Recognition of FliS by a nanobody

A loop methionine, flexible and nonpolar, marks the site examined here on FliS, a flagellar protein of Ligilactobacillus. Beside it, helices present further hydrophobic side chains along with charged ones. Every structure and effect on binding described here is computed rather than measured.

Target sequence: MTNPYASHKNDYLRNQVMSASPNKLIEMLIEGAIKSIKKAEMAIEDKKIEAANNEIVHAQDIVDELKFSVNKEIEGDIPQQLISTYDVVEQELIQANIHKDKNHLEIALTMLNELLDAWKQITK

Starting nanobody: EVQLVESGGGLVQPGRSLTLSCAASGFSSRILVAGWYRQAPGKQRELVAAIFLDSINYADSVKGRFTISRDNAKNSIYLQMNSLRPEDTALYYCAARRVSDDEPYWGQGTQVTVSS

In silico complex, binder last:
Amino acid sequence: MTNPYASHKNDYLRNQVMSASPNKLIEMLIEGAIKSIKKAEMAIEDKKIEAANNEIVHAQDIVDELKFSVNKEIEGDIPQQLISTYDVVEQELIQANIHKDKNHLEIALTMLNELLDAWKQITK
Amino acid sequence: EVQLVESGGGLVQPGRSLTLSCAASGFSSRILVAGWYRQAPGKQRELVAAIFLDSINYADSVKGRFTISRDNAKNSIYLQMNSLRPEDTALYYCAARRVSDDEPYWGQGTQVTVSS
Repeated sequence: MTNPYASHKNDYLRNQVMSASPNKLIEMLIEGAIKSIKKAEMAIEDKKIEAANNEIVHAQDIVDELKFSVNKEIEGDIPQQLISTYDVVEQELIQANIHKDKNHLEIALTMLNELLDAWKQITK
Repeated sequence: EVQLVESGGGLVQPGRSLTLSCAASGFSSRILVAGWYRQAPGKQRELVAAIFLDSINYADSVKGRFTISRDNAKNSIYLQMNSLRPEDTALYYCAARRVSDDEPYWGQGTQVTVSS
């Protein structure tokens, strides 16, 4: 299988991060948070509590950066809806870390995957 | 405001080592997106190494010789350069990026010269 866009999947590791549009960088950060949450789920299943804590905190840091970057001066409801979405995700991550509970992580994953799908439509 | 200040450059003999440092300010609690670039005279600026979240990428010409690292407690990014060659001679720039900006922030650069 030769996909002319296969190298684009890896481009953000080479140069794309420093030259990406803000919307593309947001997409990449959402993907990073999802990856960390999935690693936390695996760590919880393996009973590796310190690893789970580290991955959940990493995801929280990414979500904080996404929330802080929202431009509140854009007209309409979208900025506040994004901030509220990130607030819910952060609360689920906090609860997941307290309880070492995959159910809270799955809620965060569902919300972030829905956001990622919307953001990918913007970047196509 | 974001400020990046590089240090650690100098004149070294081939085969020797240098460590470059980049002191960063104006970022949140973590530097998530950062890298080192270099520009030799008459050449285009090229990527040397980049960090995105926990992922690291190196230019093919420096793999196995250079190591990028980050110390979030010191708000600093490092480039360990081993087995230096004359073709590594360049002005080395630290770069970092905030999500909301269209362009990365750049330092002033630190000169590395590798010659006998």

Numbering is sequential along each chain, not by antibody convention. Each candidate makes replacements in the binder and is compared with the parent sequence, the best design so far.

1. The S28R/R97L form is predicted to perform worse than the parent sequence. S28 in CDR1 has no steady partner, whereas R97 in CDR3 hydrogen-bonds to the target backbone at V17 and A20 and lies against M18 and L25. Leucine's side chain cannot supply those bonds, a plausible cause, although the candidate cannot be placed reliably.

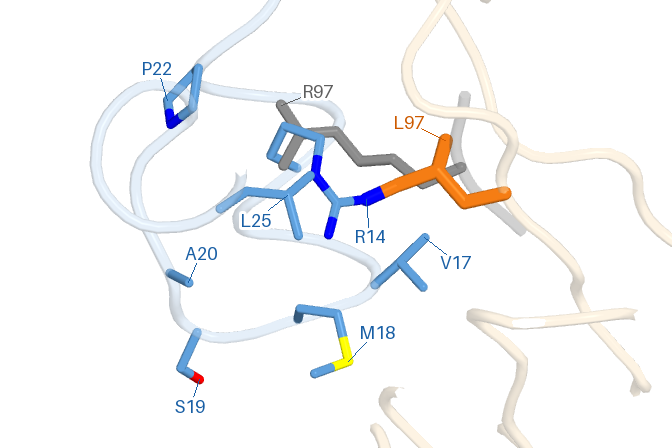
R97L near target V17, M18, A20 and L25, with the old side chain gray, the new one orange and target residues blue. Only one of the repeated predictions is pictured each time, with dashes for its possible hydrogen bonds; the text goes by what most predictions agree on, which may be fewer bonds.

2. F52L/D54T in CDR2 is expected to disfavor binding. The F52 ring rests on target V17, M28 and L29, while D54 hydrogen-bonds to target H58. Leucine may fill the nonpolar patch less well and threonine may miss the histidine, but no dependable complex emerges to distinguish these explanations.

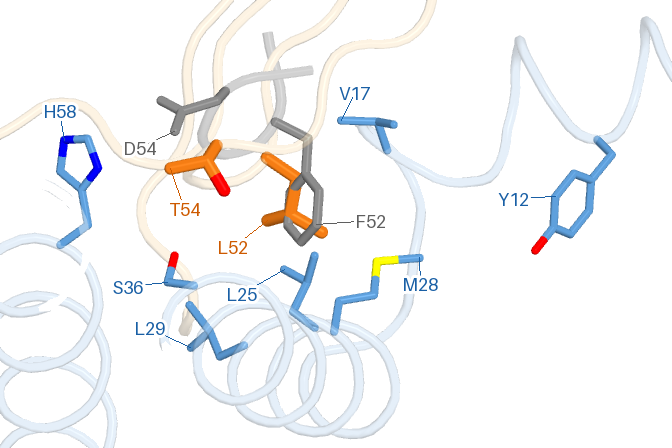
F52L/D54T beside target V17, M28, L29 and H58.

3. According to the prediction, G35I/R97T makes the binder worse at holding the target. G35 in CDR1 only grazes target M18, and the new arrangement is uncertain. Isoleucine could crowd that methionine, while threonine is probably too short to reach the backbone that R97 engages.

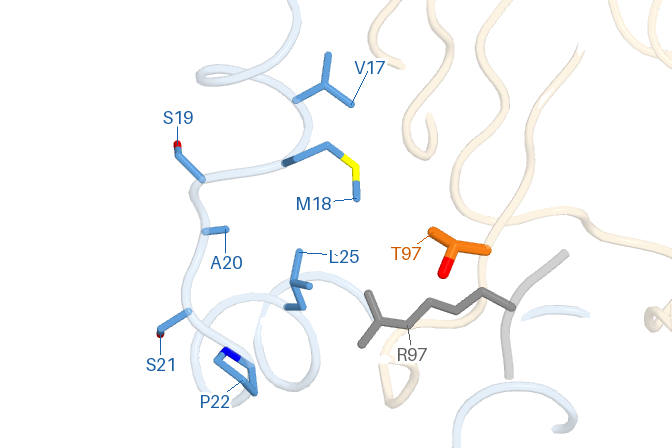
R97T by the target loop at V17, M18 and A20.

4. In a word, the predicted effect of R30I/A50V/S55K is neutral. In CDR1, I30 still touches target D61 but forfeits arginine's salt bridge. In CDR2, V50 and K55 make fuller contact with target R14 and L13, respectively. The backbone of binder Y58 also bonds to R14, while binder Y37 and D54 release target M18 and H58. Gains and losses seem to cancel, and the parent sequence stays.

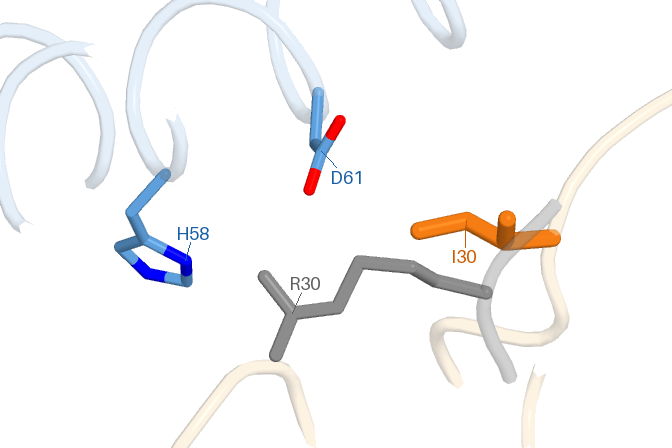
R30I next to target H58 and D61.

5. Here F52N/R97S lowers predicted binding. Small polar groups replace both the ring on the target's hydrophobic patch and the arginine reaching its loop. Either loss could matter, and the resulting geometry is too uncertain to interpret.

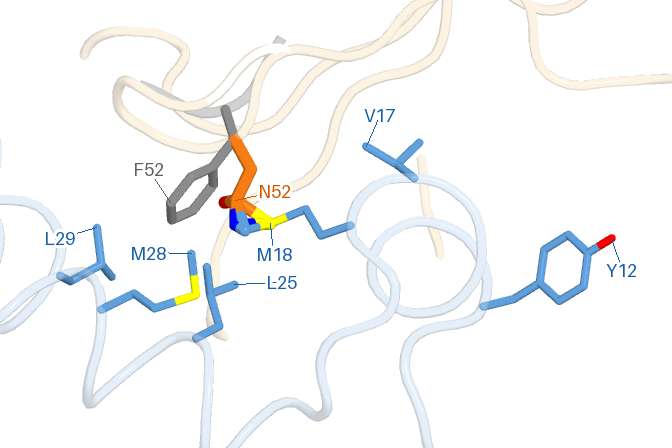
F52N among target V17, M28 and L29.

6. Candidate N57Y/R97F behaves in the model as a compromised binder. N57 in CDR2 bonds to the backbone of target L13 and leans on R14. No trustworthy placement is found for the new rings, but tyrosine may be too bulky there, and phenylalanine cannot reproduce the hydrogen bonds of R97.

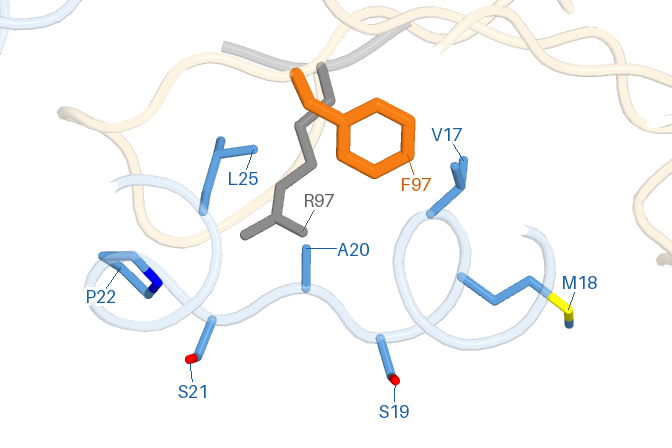
R97F near target V17, M18, A20 and L25.

7. Against the target, the F52Y/D54L/V99D form is computed to perform worse than the parent sequence. V99 in CDR3 sits among target L25, I26, L29, E65 and S69, where aspartate would face nonpolar groups and a like charge. The added hydroxyl at 52 and the lost carboxylate at 54 may also cost something, though the new contacts remain unresolved.

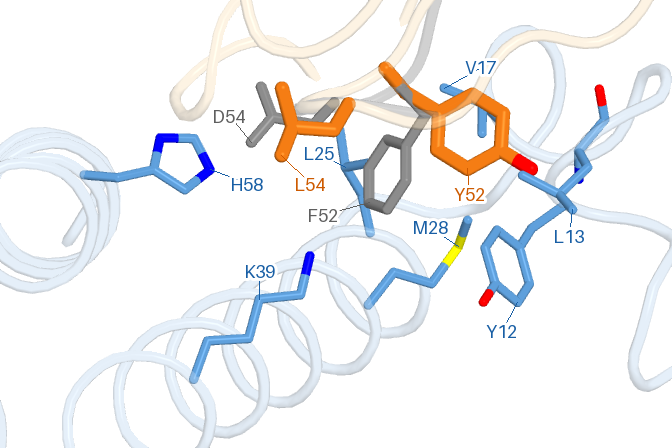
F52Y/D54L laid onto the parent sequence's pose, near target V17, M28, K39 and H58.

8. S100A in CDR3 is predicted to favor binding. Serine merely brushes target P22, whereas alanine settles against target S69, and the backbone of binder V99 gains a hydrogen bond to target E65. Shedding the hydroxyl may let the loop seat more closely in this pose, even though binder D54 now approaches the like-charged target E55. The replacement is carried forward.

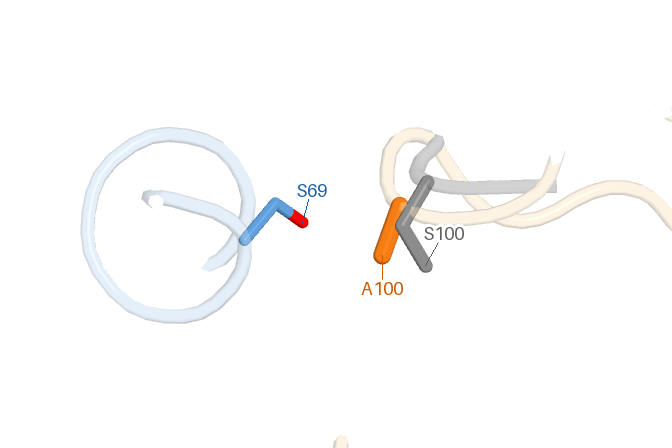
S100A beside target S69.

9. According to the prediction, A100H/D101V leaves the binder no better or worse at holding the target. Histidine loosens the contact with target S69, and valine, like aspartate before it, hardly reaches target P22. A new salt bridge from binder R98 to target E65 may compensate. Neither replacement is kept.

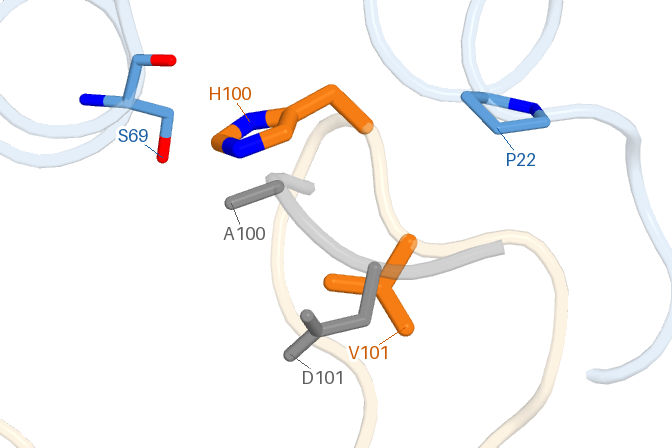
A100H/D101V with target P22 and S69.

10. For D54T, the computed verdict is worse. Aspartate lies against target H58 and hydrogen-bonds to it, while the threonine form has no well-defined placement. Any relief of repulsion from target E55 is apparently insufficient, perhaps because a neutral, branched side chain fits poorly here. This replacement could also have contributed to the result of candidate 2.

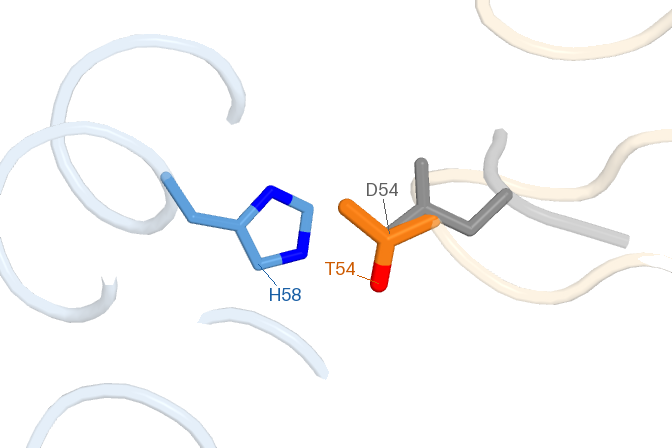
D54T beside target H58.

11. Here L53V keeps predicted binding steady. Leucine in CDR2 spans target L29 and I62, whereas the shorter valine retains only I62. Binder F52 picks up target L25, possibly making up the lost nonpolar surface. The parent sequence retains leucine.

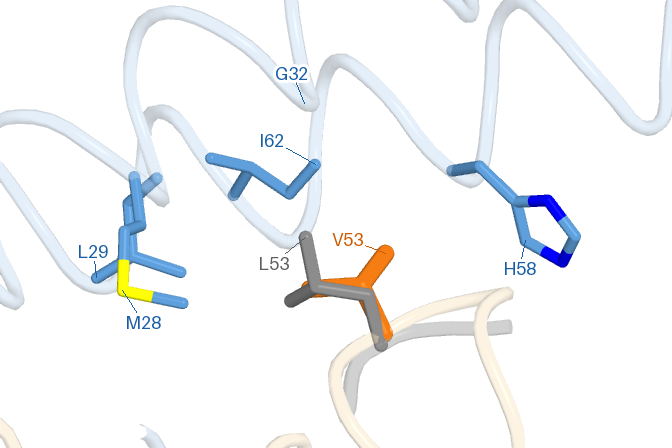
L53V near target L29 and I62.

12. Candidate F52Y/D54F/R98N is modelled as a severely compromised binder. R98 in CDR3 only skims target L25 and E65, so suspicion falls more on the hydroxyl brought to the hydrophobic patch and the ring replacing D54 beside target H58. Without a reliable structure, the blame cannot be apportioned.

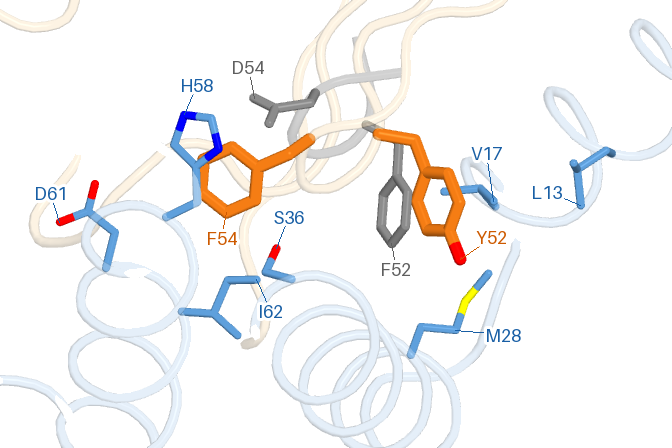
F52Y/D54F near target V17, M28, H58 and I62.

13. The V33P form is expected to outperform the parent sequence. Valine in CDR1 touches target V17 and M18, while proline meets L25 as the binder shifts. Binder I31, F52 and L53 gain contact with target I62, L25 and M28, respectively. Binder D54 escapes target E55 but loses its bond to H58, and binder R30 lies less snugly on target D61. Proline's restricted backbone may shape the loop for a better hydrophobic fit. This becomes the parent sequence.

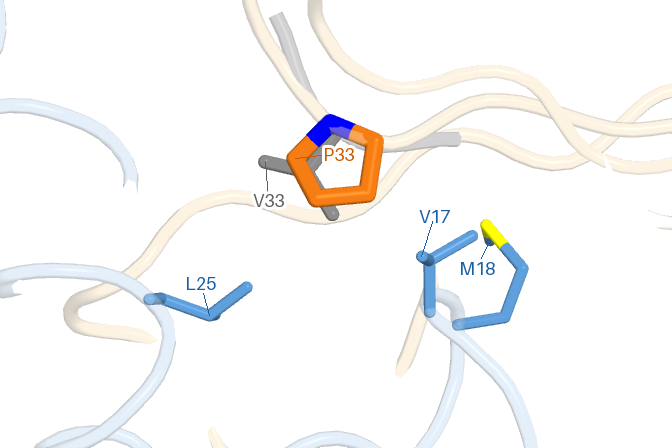
V33P among target V17, M18 and L25.

14. S28N/S55F/A100S favors binding in the model. S55 in CDR2 scarcely meets target V17 and M28, whereas phenylalanine rests on M28, a common pairing of ring and methionine. N28 comes into light contact with target D61, position 100 has no steady partner as either alanine or serine, and binder P104 regains target M18. The ring is a plausible contributor, but its effect is not isolated. All three are kept, reversing S100A.

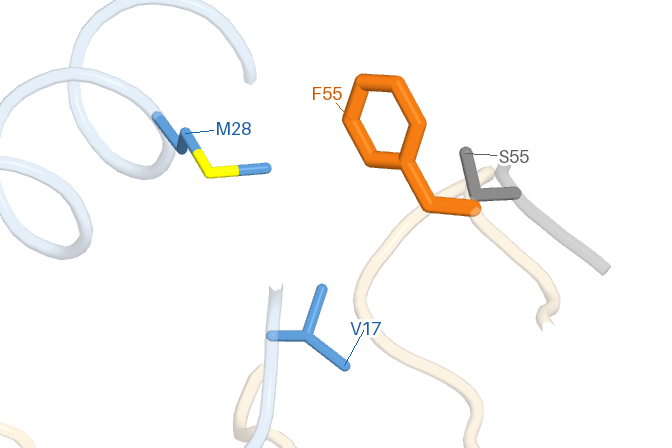
S55F beside target V17 and M28.

15. According to the prediction, A95M weakens the binder's hold. At the base of CDR3, methionine presses on target M18, which alanine hardly reaches, and binder P104 loses its contact there. Binder R30 and N57 gain contacts with target H58 and R14, but crowding around M18 may outweigh them. Alanine stays.

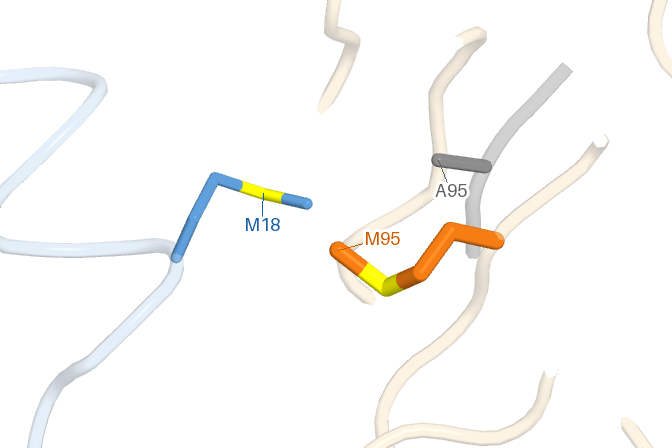
A95M next to target M18.

16. The predicted verdict on F52R is far worse. Phenylalanine now lies amid target V17, L25, M28 and L29, and the arginine form yields no credible complex. The likely penalty is the exchange of a fitted ring for a charge that this nonpolar patch cannot satisfy. The parent sequence is unchanged.

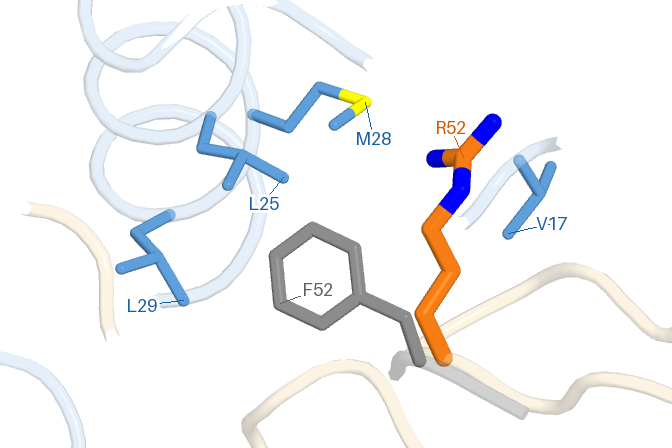
F52R among target V17, L25, M28 and L29.

17. Here I31V/V99I raises predicted binding. In CDR1, V31 preserves isoleucine's contacts with target D61, I62 and E65. In CDR3, I99 keeps target I26 and S69 while trading L25 for L29. Binder N28 gains a hydrogen bond to target D61, and binder R98 leaves target F68. Trimming one side chain and extending the other may refine the fit against the helices, and both replacements are kept.

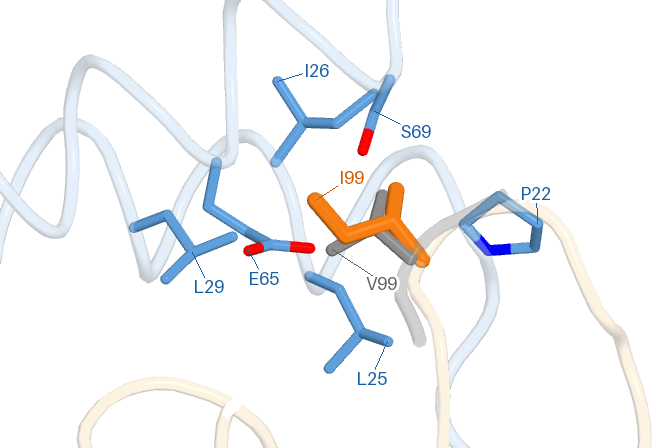
V99I near target L25, I26, L29 and S69.

The best design overall carries S28N/I31V/V33P/S55F/V99I. Its interface is modelled with confidence, and it is predicted to bind far better than the start.

Final sequence: EVQLVESGGGLVQPGRSLTLSCAASGFNSRVLPAGWYRQAPGKQRELVAAIFLDFINYADSVKGRFTISRDNAKNSIYLQMNSLRPEDTALYYCAARRISDDEPYWGQGTQVTVSS

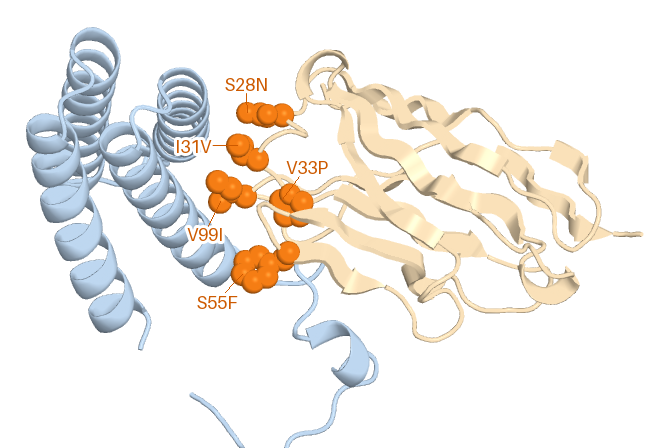
The whole final complex, with the target pale blue, the binder pale orange and side chains that differ from the start as orange spheres.

The predictions favor a binder that covers target V17, L25, I26, M28, L29 and I62 with nonpolar side chains. Binder F52 is central, supported by proline at 33, an aromatic ring at 55 and aliphatic residues at 31, 53 and 99. Among the retained replacements, only V33P shows its benefit alone. Around target M18, the favored arrangement uses binder Y37, R97 and P104, with a small residue at 95 and the arginine bonding to the target backbone at M18 and A20. Polar partners complete the site: binder N28 and R30 engage target D61, and binder D54 ends in a salt bridge with target K35.

The predictions argue against arginine at binder position 52, threonine at 54 and methionine at 95. Replacing R97 or placing an acid at 99 also looks unfavorable, although that evidence comes only from combined replacements.